A surface that mixes charged and nonpolar side chains poses an awkward problem: a binder has to cover the greasy parts without stripping water from polar groups it cannot pair with. The target here, a DUF6884 domain-containing protein from Marinococcus, offered such a surface across its helices and loops, and the binder was a nanobody. All structures and changes in binding described here were predicted, and none was measured.

The target sequence: MKQLAIIPCGAKKAWDADPGLGPLPVKHVYQSTFHQLCRAYAEAFTDQWTVLSGKHGFMYPQERIDANYDVTFGKKQREEVSTEFCLQQWQTKQMGEYDQYVVLLGRKFNPLIARLLPMERTVFPLRDYRGMGYMQQALKQAVGNNRPLPGHAQEQL

The starting nanobody: QVQLQESGGGLVQAGGSLRLSCAASGTIDDSYNVGWYRQAPGKERELVAGIFAMNFRIYADSVKGRFTISRDNAKNTVYLQMNSLKPEDTAVYYCAVKASNRRRRRGQWDYWGQGTQVTVSS

In silico complex, binder last:
Amino acid sequence: MKQLAIIPCGAKKAWDADPGLGPLPVKHVYQSTFHQLCRAYAEAFTDQWTVLSGKHGFMYPQERIDANYDVTFGKKQREEVSTEFCLQQWQTKQMGEYDQYVVLLGRKFNPLIARLLPMERTVFPLRDYRGMGYMQQALKQAVGNNRPLPGHAQEQL
Amino acid sequence: QVQLQESGGGLVQAGGSLRLSCAASGTIDDSYNVGWYRQAPGKERELVAGIFAMNFRIYADSVKGRFTISRDNAKNTVYLQMNSLKPEDTAVYYCAVKASNRRRRRGQWDYWGQGTQVTVSS
């Protein structure tokens, strides 16, 4: 039984504070509070996580990003990856091997997620928390109490 | 096999300070999440403070601004500096650690200490 979490990037990146850093693994790139809380949740309650990046698509924690970027889904930016690129990553990054997908992205990503993931194996534990503050509080309480959110459903063997 | 031993608890007057220490019997480096929990009589164990990946710190709202978690990897030790103590802080305090990646054990801390009593008198 294997679970993959999909977590947000956030605008704040390590290169914003230190432009002289070279290439970094994804696990060291994103600095926002929401990303960090989602990461803490994913590491506590799932087997692996990726971000979903407007420039790089799905990226595992150990994969490397060479430089800073400012590309967000839905802004019609030239560097924005296509849906087809993200779908291809499923095969090239073996994303289909998981039994459940745990999406911790904001609501604006729901239409994109519906095109990319097998929705019958996908849960949205943050769906009922209306607003960034409520989502962050829910994540903090879940991690602190060592209990997954109600919408996560415990995985059976 | 990591054993954790808390120290530094005791009796203190309200407004006072204590520093808790958690010594690990094996190496605990930045690949470990570390935390302090507390359990008051009749209550569930709650996270007080934790250090997660990239030194991301989480504090319970009830202690924010008063408590500071830190770690010294060279000494395999985690600390909790507790300032401006209140009677509500009275509890048994537990240290816990967990490897931060590639674990298949969900929702569990790998190792726990035996606990140290903190009592804050009014």

Numbering runs sequentially along each chain, not by an antibody scheme. The starting design, which had no convincing position on the target, served as the current lead until a mutant beat it.

With serine introduced in place of Phe56 in CDR2, predicted affinity fell. Losing an aromatic ring may have cost hydrophobic surface, but neither design docked reliably enough to tell.

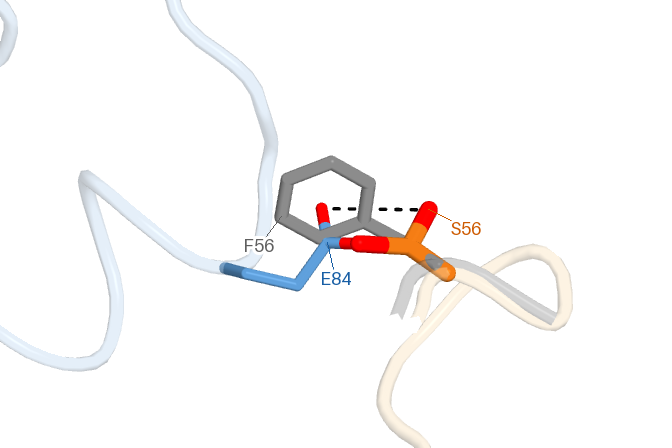
Serine in place of Phe56 near target Glu84, with the old binder laid onto the new pose, the old side chain gray, the new one orange and target residues blue. Each close-up shows one of several predicted models, with close polar atoms joined by dashes; the text counts only contacts that most of the models share.

Combining serine in place of Phe52 in CDR2 with arginine in place of Lys98 and tyrosine in place of Arg104 in CDR3 was likely a setback. The pose remained uncertain, so no contact explained the loss.

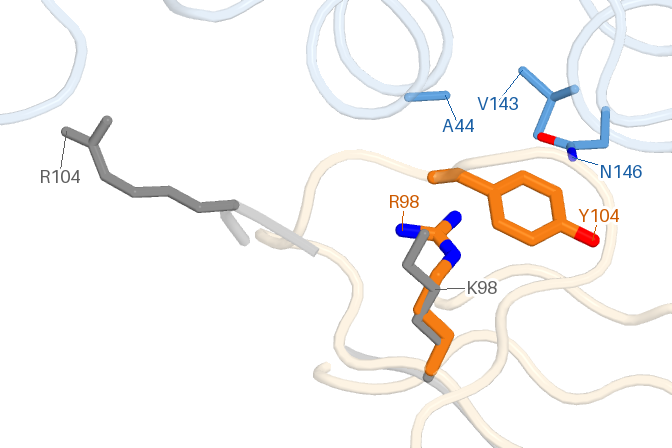
Tyrosine in place of Arg104 and arginine in place of Lys98 near target Ala44, Val143 and Asn146, with the old binder laid onto the new pose.

Our model estimated that alanine in place of Ser100 in CDR3 boosted binding, and this mutant became the current lead. The nanobody now took a definite position, although Ala100 made no persistent contact with the target. Removing the hydroxyl may have helped indirectly, through the shape of the loop.

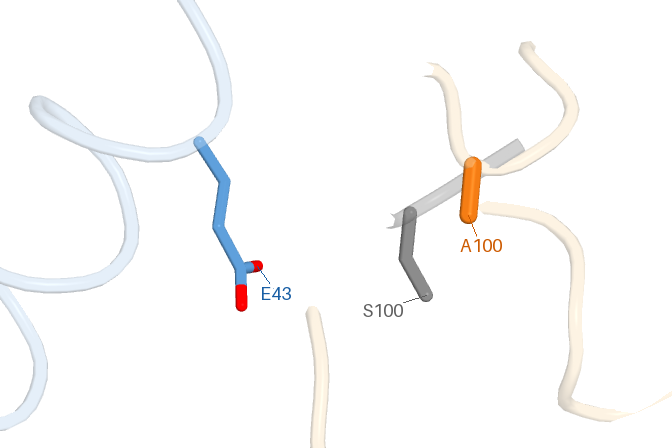
Alanine in place of Ser100, shown with target Glu43.

With leucine in place of both Ile58 in CDR2 and Asn101 in CDR3, the interface was expected to become neither stronger nor weaker. Ile58 had rested against target Leu37 and Lys140, whereas its isomer leucine kept only Lys140. Position 101 engaged the target in neither form, and the pair was not kept.

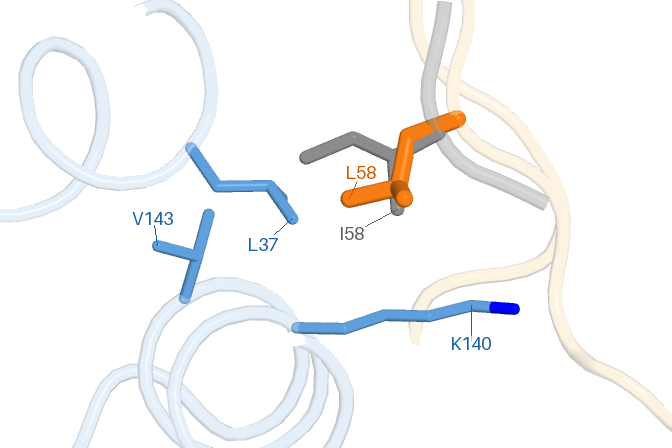
Leucine in place of Ile58 near target Leu37, Lys140 and Val143.

When the binder took threonine in place of Phe56 and tyrosine in place of both Arg102 and Arg105 in CDR3, computed affinity fell sharply. The phenyl ring had covered target Thr33, Gln36 and Leu37, while neither arginine had a lasting partner. The mutant no longer docked reliably, and the missing ring was a plausible, though not isolated, cause.

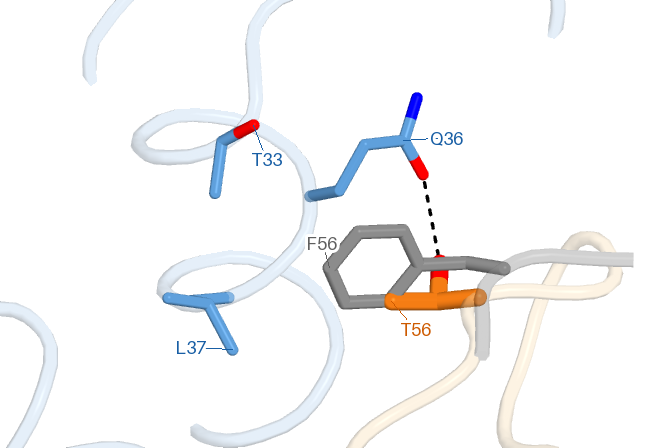
Threonine in place of Phe56 near target Thr33, Gln36 and Leu37.

With glycine in place of Ala53 in CDR2 and isoleucine in place of Ala100, modelled affinity dropped. Ala53 had only grazed target Gln36, Arg39 and Glu43, and Ala100 had no regular contact, so the contacts did little to explain why the pose became uncertain.

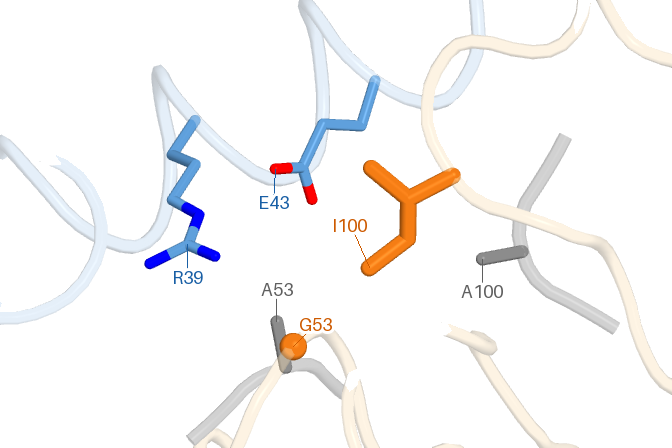
Glycine in place of Ala53 and isoleucine in place of Ala100 near target Arg39 and Glu43.

Leucine in place of Phe56, on its own, was likely a severe setback. The defined pose was lost even though the side chain stayed hydrophobic. In this lead, the patch at target Thr33, Gln36 and Leu37 apparently needed the broad, flat ring.

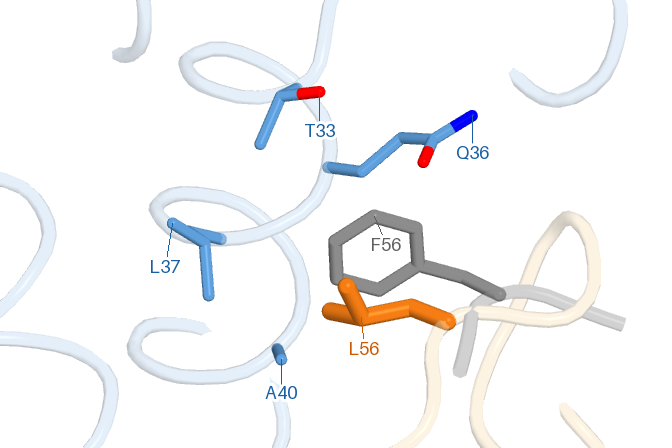
Leucine in place of Phe56 near target Thr33, Gln36, Leu37 and Ala40.

The model estimated that tyrosine in place of Phe52, glycine in place of Ala53 and isoleucine in place of Ala100 together boosted binding, and all three were carried forward. The pose shifted. Phe52 had lain against target Val143, and Tyr52 reached Ala40 as well. Gly53 brushed target Arg39, while the binder's Ile100 and Asn101 settled against target Glu43. The glycine and isoleucine had fared worse without the tyrosine, so its added hydroxyl made the difference in this combination, perhaps by favoring the new pose.

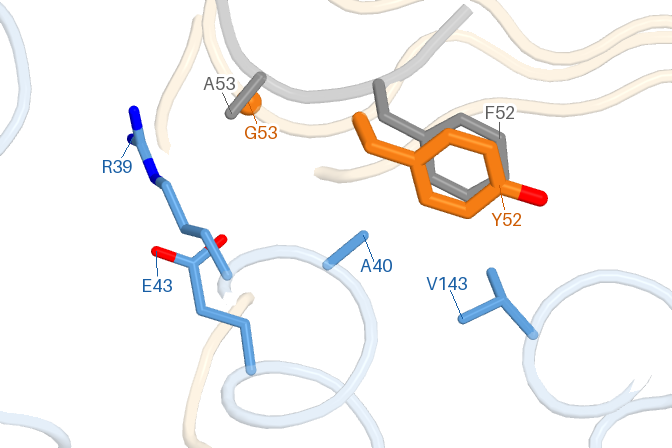
Tyrosine in place of Phe52 and glycine in place of Ala53 near target Arg39, Ala40, Glu43 and Val143.

With glutamate in place of Asp30 in CDR1, valine in place of Ile58 and lysine in place of Arg103 in CDR3, the interface was predicted to become much weaker. Asp30 had skimmed target His28, Ile58 had leaned on target Val143, and Arg103 had lain against target Asp47. Each substitution preserved charge or hydrophobicity, yet no dependable pose survived, suggesting that length or shape mattered at one or more of these positions.

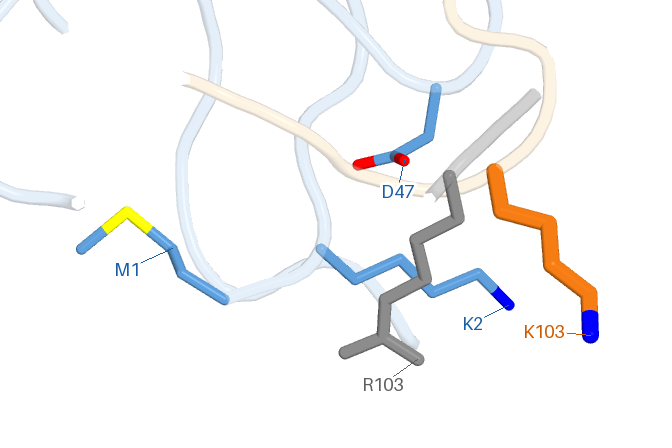
Lysine in place of Arg103 near target Met1, Lys2 and Asp47.

When leucine went in place of both Ile58 and Asn101, along with arginine in place of Ala99 in CDR3, predicted affinity rose, giving a new lead. Leu58 kept target Val143 and added Leu37. Leu101 retained the asparagine's main-chain hydrogen bond to target Glu43 and its packing against Glu43 and Asp47, and extended to Gln48. Arg99 found no steady partner, and a salt bridge from binder Glu44 to target Arg147 was lost. Broader packing may explain the gain, but since the leucines were last tried, the lead had changed and the arginine had been added.

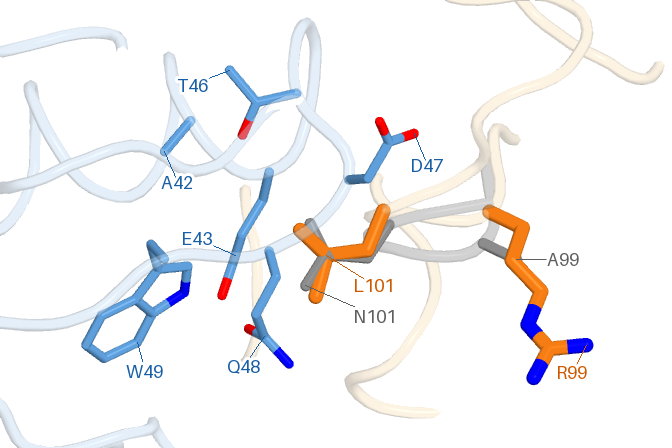
Leucine in place of Asn101 and arginine in place of Ala99, shown with target Glu43, Asp47, Gln48 and their neighbors.

With aspartate in place of Asn33 in CDR1 and arginine in place of Lys98, computed affinity rose, and both were kept. Arg98 preserved the lysine's hydrogen bond to target Asn146 but gave up its packing and hydrogen bond with target Ala44. Asn33 had made no stable contact, whereas Asp33 sat near the like charge of target Glu43. Neither change looked favorable locally, so the benefit may have come from a new backbone hydrogen bond between binder Tyr52 and target Arg39.

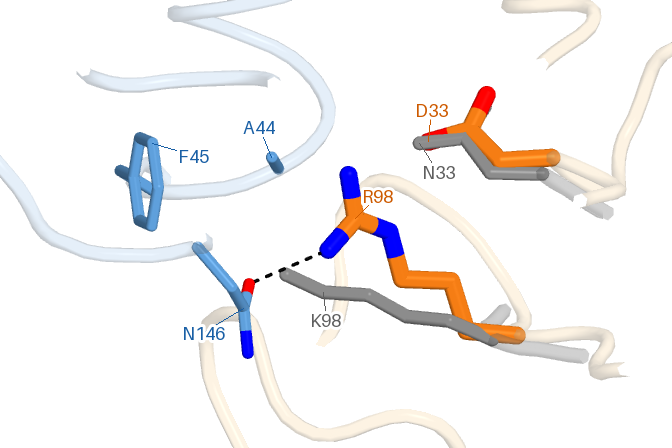
Arginine in place of Lys98 and aspartate in place of Asn33, shown with target Ala44, Phe45 and Asn146.

Glycine in place of Met54 with leucine in place of Phe56, both in CDR2, was likely an improvement, and this became the current lead. Met54 had contacted target His28, while Gly54 lightly touched target Arg39 and Glu43. Leu56 held the ring's contacts with target Gln36 and Leu37, and the backbone hydrogen bond to target Arg39 passed from Tyr52 to Gly53. A leucine that had been costly alone was now accommodated, possibly because of the shifted pose or the more flexible loop.

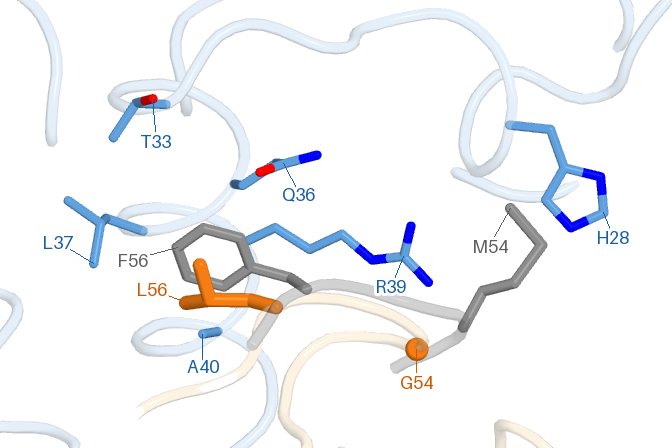
Leucine in place of Phe56 and glycine in place of Met54 near target His28, Gln36, Leu37 and Arg39.

By the model's estimate, tyrosine in place of Gly53, lysine in place of Arg102 and tyrosine in place of Gly107 in CDR3 greatly diminished binding. Both glycines had bonded through their main chains, Gly53 to target Arg39 and Gly107 to target Ala44 and Asn146, whereas Arg102 had only grazed target Thr46 and Asp47. Such close approaches probably left little room for rings, and the mutant had no settled position.

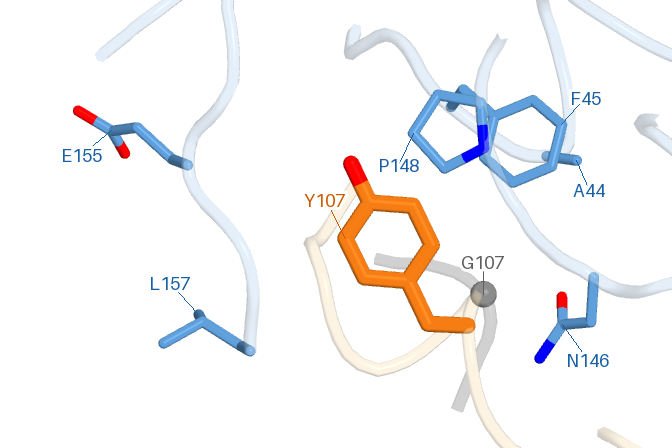
Tyrosine in place of Gly107 near target Ala44, Phe45, Asn146 and Pro148.

With leucine in place of Arg103, the interface was expected to become far weaker. Despite the like charge of target Lys2, the arginine had packed against it and against target Asp47, to which it also made a backbone hydrogen bond. Leucine scarcely reached Asp47, and the bond from Gly53 to target Arg39 disappeared too. A long, positive side chain beside that aspartate seemed to steady the wider interface.

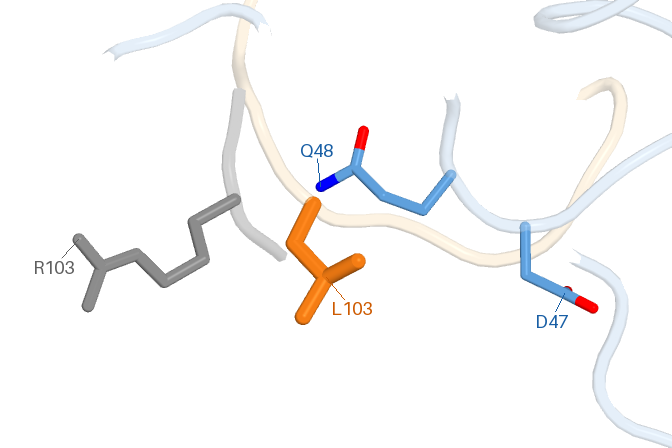
Leucine in place of Arg103 near target Asp47 and Gln48, with the old binder laid onto the new pose.

When the binder received glutamate in place of Gly53 and lysine in place of Arg102, predicted affinity fell steeply. No reliable pose remained. Glutamate might seem a natural partner for target Arg39, but it could have crowded the backbone bond there or been repelled by target Glu43. The lysine's share could not be separated out.

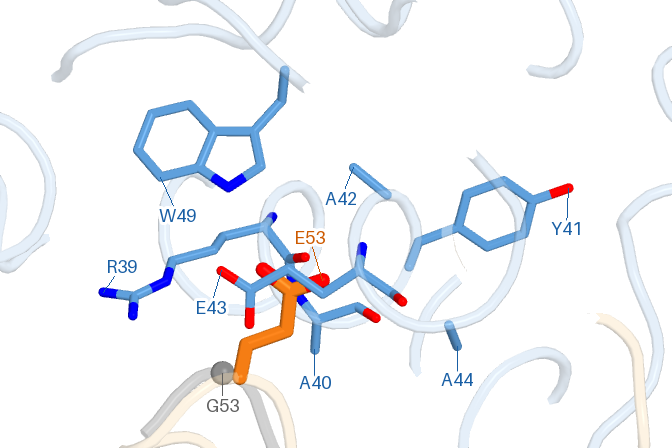
Glutamate in place of Gly53 near target Arg39, Ala40 and Glu43, with the mutant laid onto the earlier pose.

With arginine in place of Gly53, serine in place of Ile100 and isoleucine in place of Arg106 in CDR3, modelled affinity dropped heavily. Arg106 had formed a salt bridge with target Asp47, hydrogen-bonded to the backbone of target Met1 and lain against target Gln3 and Phe45. Isoleucine could supply neither polar interaction, serine offered less surface to target Glu43, and arginine added bulk beside target Arg39. Any of these could explain why the mutant lacked a clear pose.

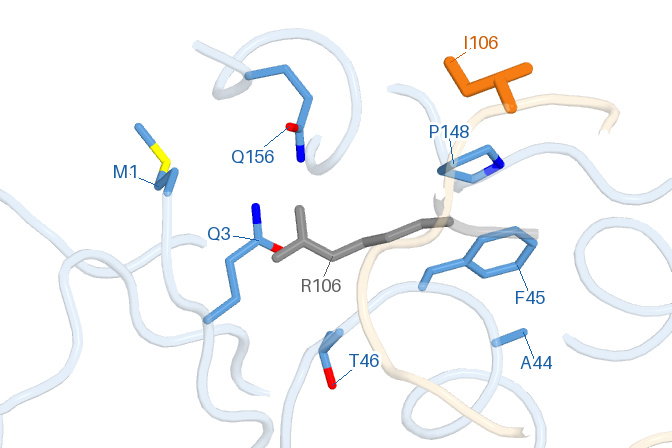
Isoleucine in place of Arg106 near target Met1, Gln3 and Phe45, with the mutant laid onto the earlier pose.

The best design overall was the lead that acquired Gly54 and Leu56, which also carried Asp33, Tyr52, Gly53, Leu58, Arg98, Arg99, Ile100 and Leu101. It was predicted to bind far better than the start, with a confidently modelled interface.

Its sequence: QVQLQESGGGLVQAGGSLRLSCAASGTIDDSYDVGWYRQAPGKERELVAGIYGGNLRLYADSVKGRFTISRDNAKNTVYLQMNSLKPEDTAVYYCAVRRILRRRRRGQWDYWGQGTQVTVSS

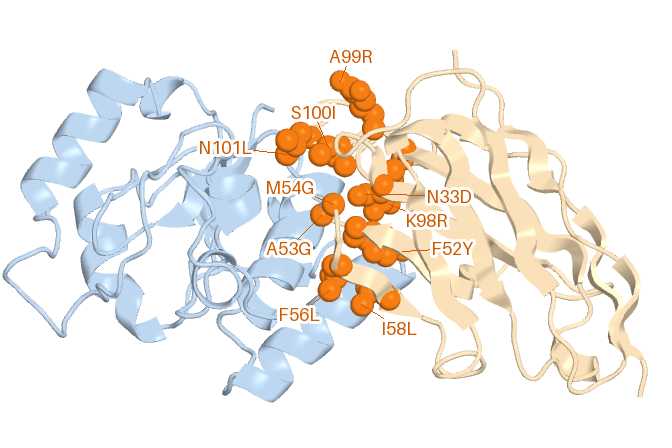
The whole final complex, with the target pale blue, the binder pale orange and side chains that differ from the start as orange spheres.

The predictions favored a binder that laid hydrophobic CDR2 side chains on the target's helices: tyrosine at 52 against Ala40 and Val143, leucine at 56 against Gln36 and Leu37, and leucine at 58 against Lys140 and Val143. In CDR3 they favored aliphatic residues at 100 and 101 over target Glu43, arginines at 103 and 106 around target Asp47, and a hydrogen-bond donor at 98 for target Asn146. Glycines at 53 and 107 brought the main chain close enough to bond, and binder Asp30 added a salt bridge to target Lys27.

The predictions disfavored leucine at 103 and small polar residues at 56, where even leucine was accepted only after the surroundings had changed. Large side chains at 53 or 107 also looked worth avoiding, although they were only tried alongside other substitutions.